The target is a GGDEF domain-containing protein from Archaea, and the sequence here may be just one domain of it.

Target sequence: MKTLFVEGIIIVLDLDRFEEYTIKYGLDQYKPNTITGMLTSLVENFIRKWRAVVVYGLDYERGTEETIIEIPYGFEQIDEIVKDLKAIKDEINKAGALITIVVVKDYVLGRKARNRKEAYHGTPGRRRAIRVLRKAKRAGGNKLVVLI

The binder is a 94-residue minibinder that starts as: PDLSQFSPKQQAVYQEVAKKVADLKDYIKESDMSKEDVRAIRRRQRKIYVFIVEESPGSEKLQEAAQVLFNEARMIFMIRIRAQQAKEAKENGQ

Co-folded model of the target and the binder:
């Protein structure tokens, strides 16, 4: 559904140091049903539940290492949304990988970006989410950060 | 808008969105913009959004037309919430 820049939730999910993880454990980074395939499945379920829009990054062929999702009109559901994202992080951690998740309440376009630049920089809320992501990763990663 | 491009079923969905939006606009206009009212308005916006998504599968044109209607309520809400926030900031700054 095409939306007109509305109140919503911006979510960035990004695996921490995953190339090093694949090398350490001898994983084929092109094979689904490893960590990246697991993340794709978890994100698909999340998208269906919340009627979310994939802005960028969901990769069915290689599995997902990073993705940006927006939920139009999600302000009042943020506590349940965060709970579901914590469960995603917990599942990834149980499988032996690390993930940083950032959640921002802001205005959203609610549509797929044409490229990574638009996904990361196409709105003030997206730019804010990416700055928070980078700060969290510099601080060690493997965090769920909520910016209200 | 030109509804002739839509099937009778799609026109019914559009009219239901128009009704839901009109009711929401009235609620916003009459609200004191209390925290409870603001939460209720946001929940109703979410319900209308979900209704549009669920009742217009595969029709980008219908979704776009319904979203234009919905934007009318959003604009009224945005004006009212900004005014309320400015009022609260002034009262707290004195």

The site consists mostly of loops and strands. Helix 2 of the starting binder lies against target P72, Y73, F75 and E76 and also reaches E7, W50 and R51. Helix 3 meets target L4, V6, Y73 and Y107. Every structure and binding outcome here is a computed prediction, not a measurement.

## R39→K

Binder R39, in helix 2, rests against target E76. Should the R39→K variant be considered a downgrade from the starting design?

Prediction: No, an upgrade, and the mutation is carried forward. K39 also rests against E76. Lysine keeps a positive charge beside this acidic loop residue, but the contacts do not explain its advantage.

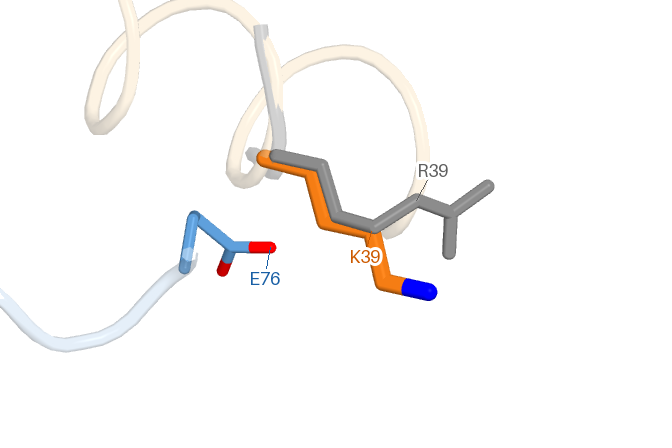
R39→K beside target E76, with the old side chain gray, the new one orange and target residues blue. Throughout, dashed lines are the polar contacts of just the one model drawn; the discussion ignores those that don't recur across predictions.

## R74→F

Binder R74, in helix 3, lies against target V6. Does R74→F send predicted binding up or down, or leave it flat?

Prediction: Down, by a lot, so R74 stays. The variant cannot be placed reliably on the target, which leaves no contacts to explain why a ring fares poorly in this sequence.

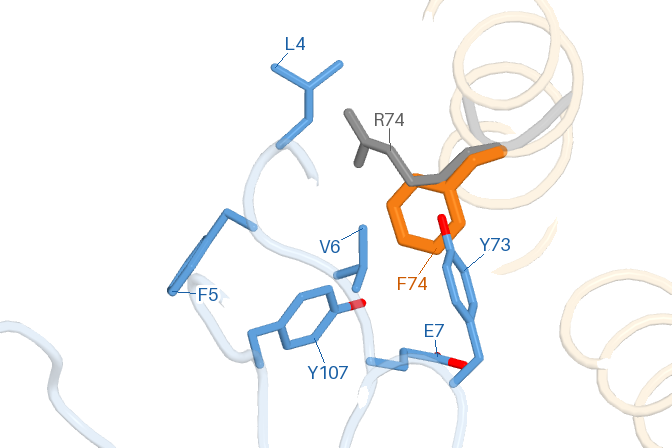
R74→F overlaid on the earlier design's pose, near target V6, E7, Y73 and Y107.

## F70→W

Binder F70, in helix 3, touches target Y73. If the binder carried F70→W, would its modelled binding get stronger?

Prediction: No, it would weaken greatly, and F70 is retained. No dependable pose emerges. Tryptophan's double ring may be too large for the space beside Y73.

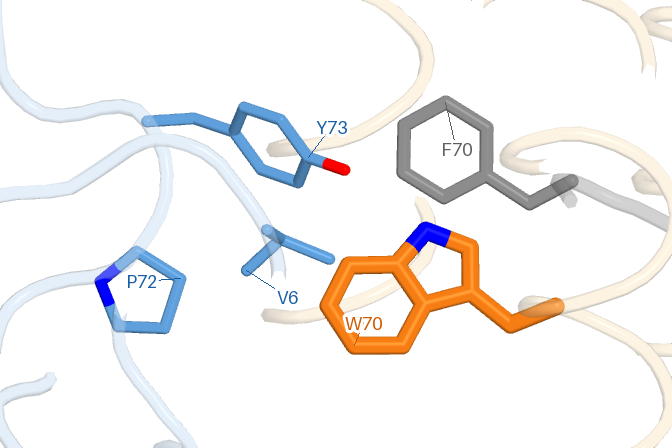
F70→W with target V6, P72 and Y73.

## R46→K

Binder R46, in helix 2, hydrogen-bonds to the backbone of target W50 and P72 and leans on Y73. What's the binding verdict on R46→K?

Prediction: Unfavorable, with much weaker binding expected, so R46 stays. The variant's placement is uncertain. Lysine preserves the charge, which suggests that arginine's reach and its forked, hydrogen-bonding tip are what matter here.

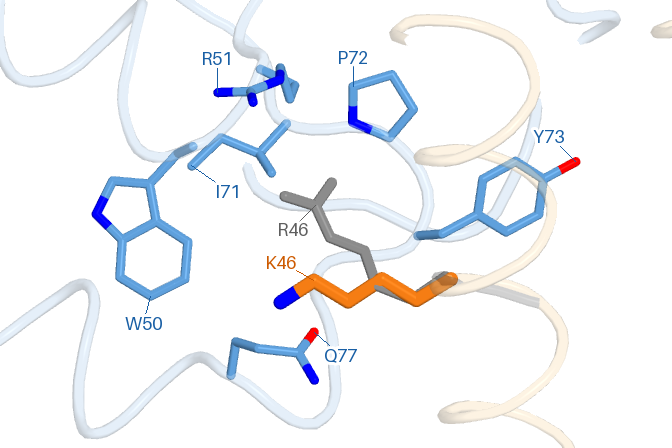
R46→K overlaid on the earlier design's pose, near target W50, P72 and Y73.

## Y49→K and N71→S

Binder Y49, in helix 2, covers target P72 and Y73, while binder N71, in helix 3, touches target L4. Is Y49→K with N71→S a downgrade from the best design so far?

Prediction: Yes, a large downgrade, and neither mutation is kept. There is no trustworthy pose. Aromatic rings fit well against proline and tyrosine, so losing Y49 is a plausible cause, though the shorter side chain at 71 could also contribute.

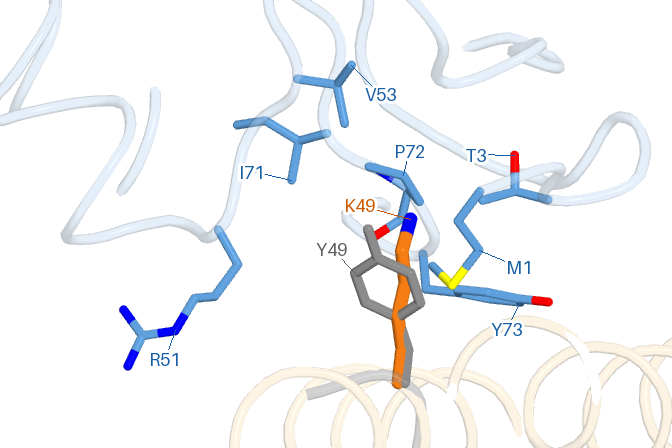
Y49→K overlaid on the earlier design's pose, near target R51, P72 and Y73.

## Q63→K

Binder Q63, in helix 3, has no lasting contact with the target. Up, down or flat: how does Q63→K affect predicted binding?

Prediction: Flat, and Q63 stays. K63 makes no lasting contact either, although binder R74 now touches target L4. Position 63 probably lies too far out for the added charge to matter.

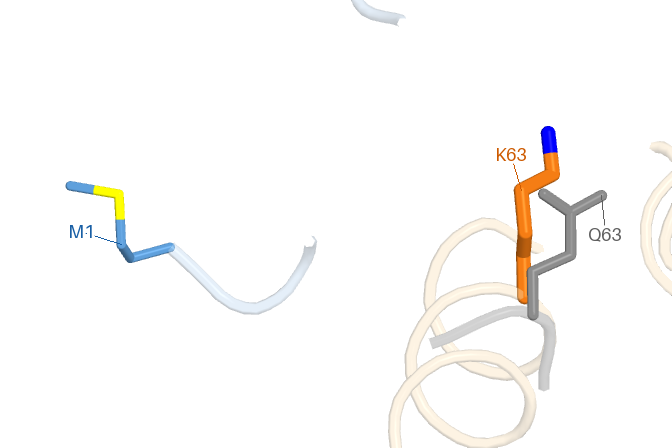
Q63→K with target M1.

## R42→E

Binder R42, in helix 2, forms a salt bridge with target E7 and sits against F75 and E76. Would R42→E be expected to strengthen binding?

Prediction: No, it would weaken sharply, so R42 remains. The variant finds no convincing position on the target. A negative charge near E7 and E76 likely turns attraction into repulsion.

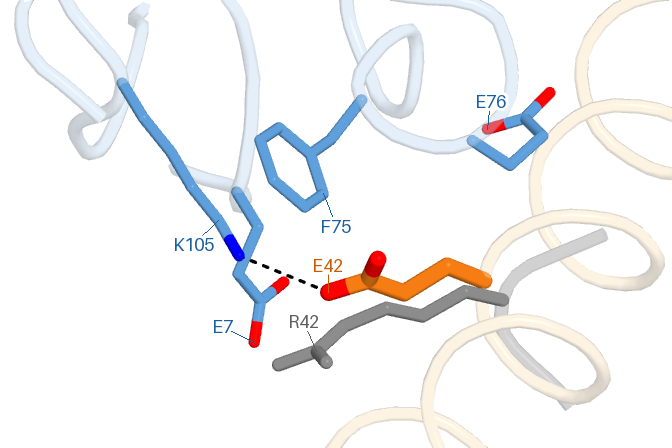
R42→E with target E7, F75, E76 and K105.

## F77→R

Binder F77, in helix 3, only grazes target E7. What's the verdict on F77→R?

Prediction: Unfavorable, with far weaker computed binding, and F77 is kept. No reliable pose results, and so faint an original contact does not explain the loss. The ring may help hold the binder's own helices in place.

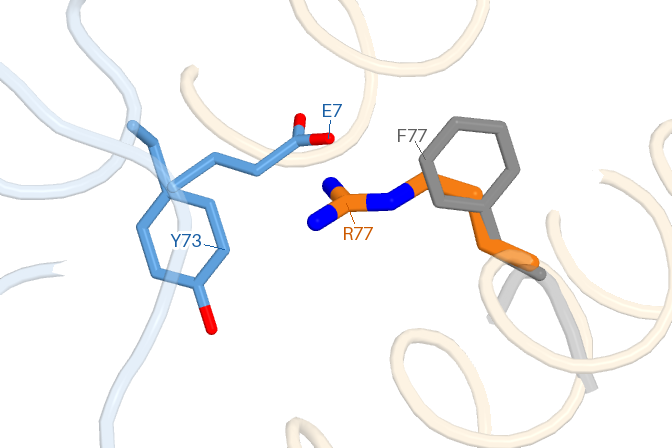
F77→R overlaid on the earlier design's pose, near target E7 and Y73.

## R43→I and Q63→W

Binder R43, in helix 2, lies along target E76 and forms a salt bridge with it, while binder Q63 has no regular partner on the target. Should R43→I with Q63→W count as a downgrade?

Prediction: Yes, a large one, and both mutations are dropped. I43 still touches E76 but cannot pair with its charge, and W63 gains no steady contact. The lost salt bridge is the likelier cause, though an effect of the tryptophan cannot be excluded.

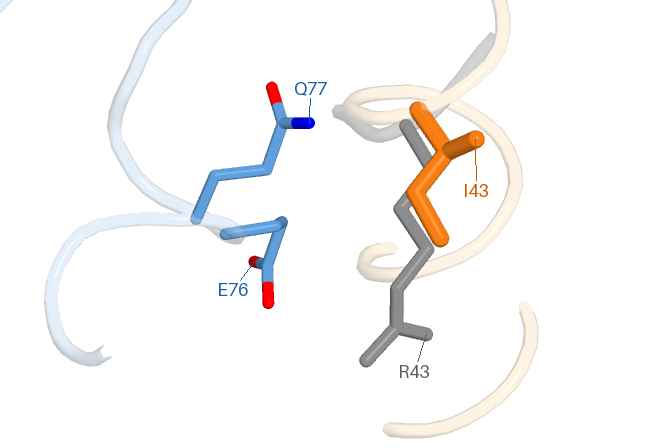
R43→I with target E76 and Q77.

## F70→L and N71→F

In helix 3, binder F70 meets target Y73 and binder N71 meets target L4. With F70→L and N71→F together, is predicted binding up, down or flat?

Prediction: Up, by a wide margin, and both mutations are carried forward. L70 keeps the contact with Y73, while F71 spans L4 and V6. Elsewhere, binder V53 gains target R51, binder V68 gains target L4, and binder R74 trades target V6 for Y107. A ring probably suits the nonpolar L4 and V6 better than an amide does, and leucine may ease the fit beside Y73, but the two effects cannot be separated.

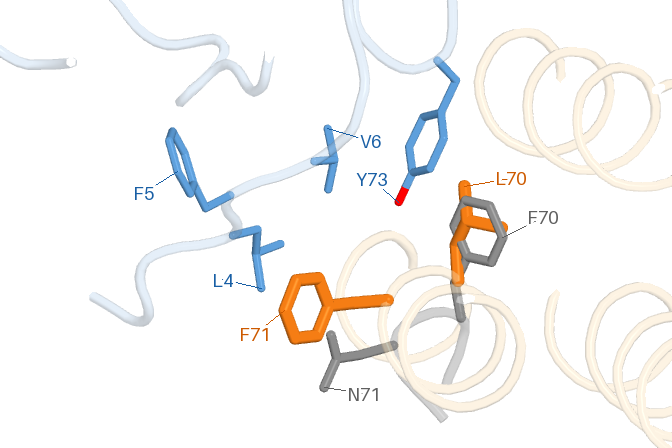
F70→L and N71→F with target L4, F5, V6 and Y73.

## R46→N

Binder R46 still hydrogen-bonds to the backbone of target W50 and P72, and now touches Q77 as well as Y73. If the binder carried R46→N, would its modelled binding get stronger?

Prediction: No, it would be far weaker, so R46 stays. The variant has no well-defined pose. Asparagine can donate hydrogen bonds, but like lysine it probably cannot bridge those backbone groups as arginine does.

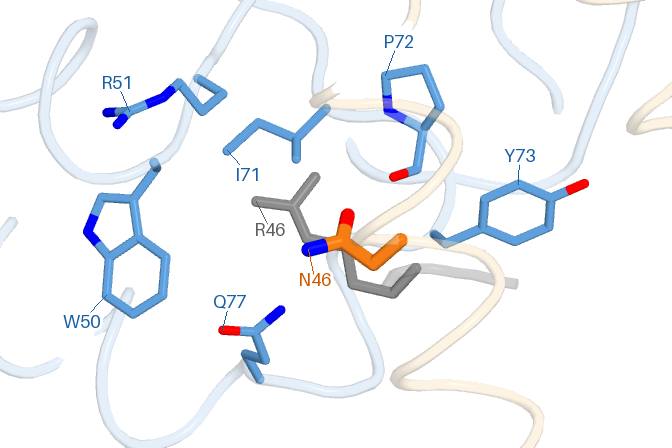
R46→N with target W50, P72, Y73 and Q77.

## R74→F alongside L70 and F71

In the best design so far, binder R74 hydrogen-bonds to the backbone of target F5 and lies against Y73 and Y107. What's the binding verdict on R74→F in this setting?

Prediction: Favorable, with stronger binding expected, and F74 is carried forward. The hydrogen bond is lost, but the ring nestles among target V6, E7, Y73 and Y107. The same mutation fares far worse alongside binder F70 and N71, so its value depends on those neighbours. L70 and F71 may seat helix 3 in a way that lets the ring fit.

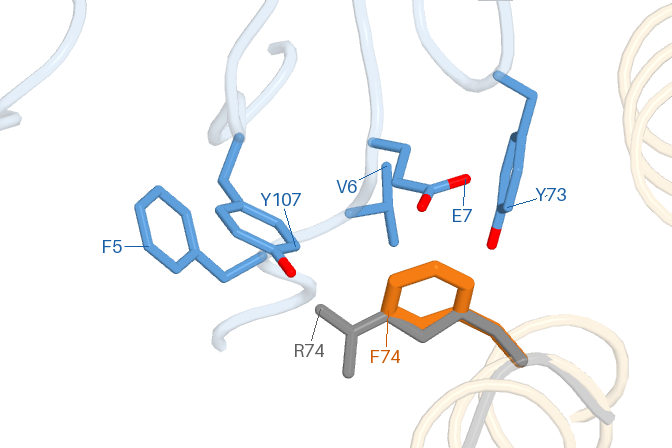
R74→F with target F5, V6, E7, Y73 and Y107.

## V50→W

Binder V50, in helix 2, sits against target R51. Is the V50→W variant a downgrade from the best design so far?

Prediction: Yes, a severe downgrade, and V50 remains. The complex cannot be modelled with confidence. A gap that accommodates valine beside R51 is probably too tight for tryptophan.

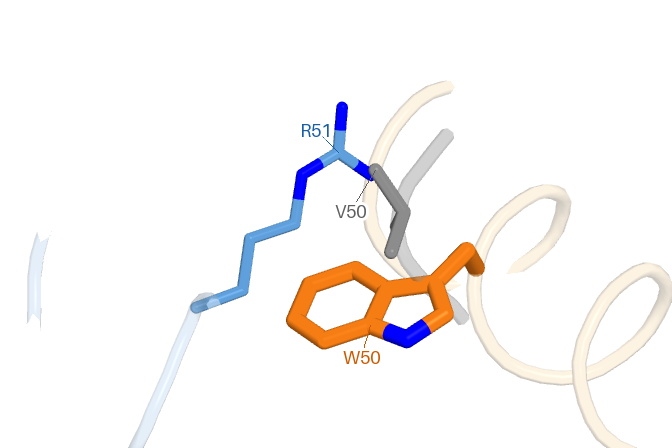
V50→W with target R51.

## R42→H and R46→H

Binder R42 pairs with the charge of target E7 and touches F75 and E76, while binder R46 holds the backbone of target W50 and P72. Up, down or flat: where do R42→H and R46→H take predicted binding?

Prediction: Steeply down, so both arginines stay. H42 keeps F75 and E76 and hydrogen-bonds to the latter, but loses the E7 salt bridge. H46 touches target W50, Y73 and G74 and hydrogen-bonds to Q77 instead of the backbone. Binder R43 also loses its salt bridge to target E76, and binder V53 parts from target R51. The shorter, mostly neutral histidines seem unable to replace the arginines, though each one's share of the loss is unknown.

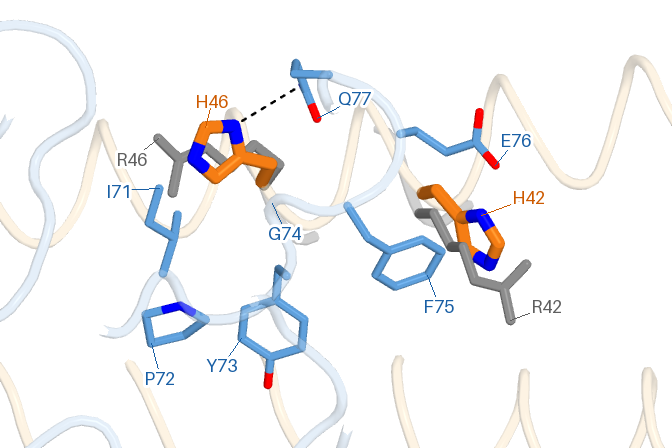
R42→H and R46→H with target Y73, G74, F75, E76 and Q77.

## Q67→L

Binder Q67, in helix 3, just brushes target L4. Would Q67→L make computed binding stronger?

Prediction: No, it would stay about the same, and Q67 is retained. L67 is likewise at the fringe of L4, probably too distant to bury much nonpolar surface.

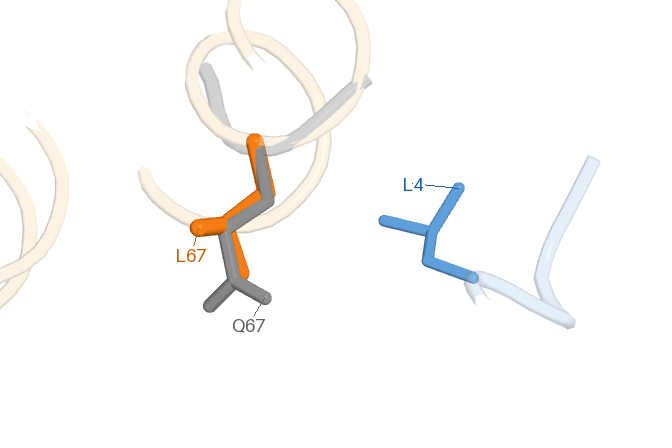
Q67→L with target L4.

## V68→W and L70→F

In helix 3, binder V68 contacts target L4 and binder L70 contacts target Y73. What's the verdict on V68→W with L70→F?

Prediction: Unfavorable, with much weaker modelled binding, and neither mutation is kept. W68 spreads across target K2, T3 and L4, and F70 still meets Y73, so wider contact is no guarantee of a better fit. Either larger side chain might disturb the seating of helix 3, and restoring F70 may undo the setting that suits binder F74.

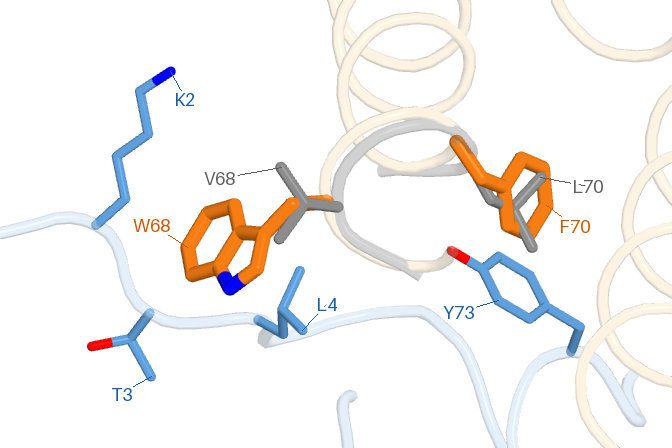
V68→W and L70→F with target K2, T3, L4 and Y73.

## K39→H and E54→W

In helix 2, binder K39 rests on target E76, while binder E54 lies against target R51 and forms a salt bridge with it. Should K39→H with E54→W be considered a downgrade?

Prediction: Yes, a downgrade, so K39 and E54 stay. H39 keeps its contact with E76 and adds a hydrogen bond, while W54 touches R51 without the salt bridge. Losing that charge pair may outweigh the new bond, although removing the charge at 39 could matter too.

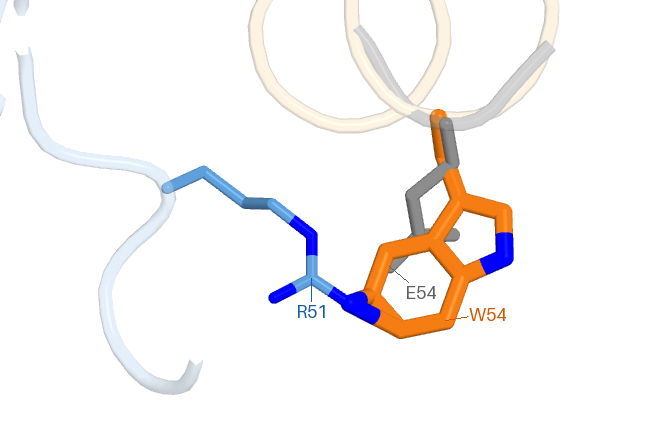
E54→W with target R51.

## R82→N

Binder R82, in helix 3, makes only glancing contact with target Y107. Is predicted binding up, down or flat with R82→N?

Prediction: Flat, and R82 stays. N82 has no persistent contact with the target, which suggests that the original one contributes little.

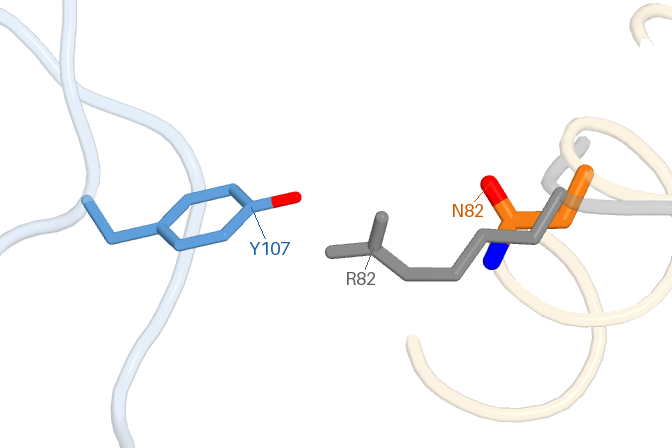
R82→N with target Y107.

## What does this target want from a binder?

The best design overall carries R39→K, F70→L, N71→F and R74→F. It is predicted to bind far better than the start, with a confidently modelled interface.

Final sequence: PDLSQFSPKQQAVYQEVAKKVADLKDYIKESDMSKEDVKAIRRRQRKIYVFIVEESPGSEKLQEAAQVLLFEAFMIFMIRIRAQQAKEAKENGQ

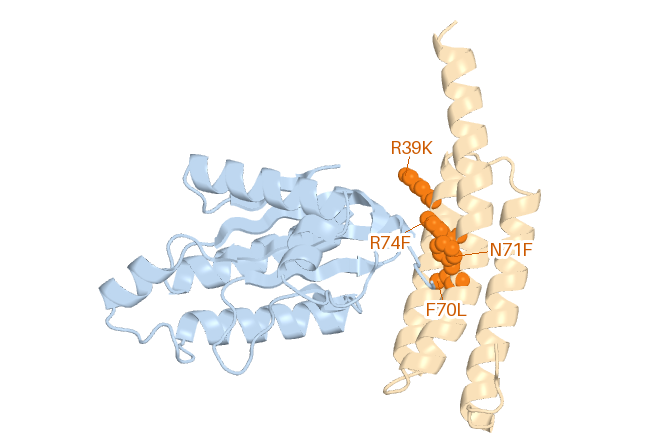
The whole final complex, with the target pale blue, the binder pale orange and the side chains that differ from the start as orange spheres.

On binder helix 2, the predictions favor long, charged side chains matched to the target: R42 for target E7, K39 and R43 for target E76, and E54 for target R51. They favor arginine specifically at 46, where it bonds to the backbone of target W50 and P72. Around these, binder Q45 and Y49 cover target Y73, and the small binder residues V50 and V53 fit against target R51.

On helix 3, they favor nonpolar side chains of the appropriate size: V68 and F71 over the target's L4 and V6 patch, L70 against target Y73, and M78 against target Y107. Phenylalanine at 74 helps with L70 and F71 in place, but hurts with F70 and N71. Binder F77 is worth keeping despite its faint contact, while the single mutations at 63, 67 and 82 change little.

The predictions argue against reversing the charge at 42, replacing R46, or putting tryptophan at 50 or 70. Less certainly, because those mutations come in pairs, they also argue against giving up Y49, enlarging V68, or trading the salt bridges at 43 and 54 for nonpolar contact.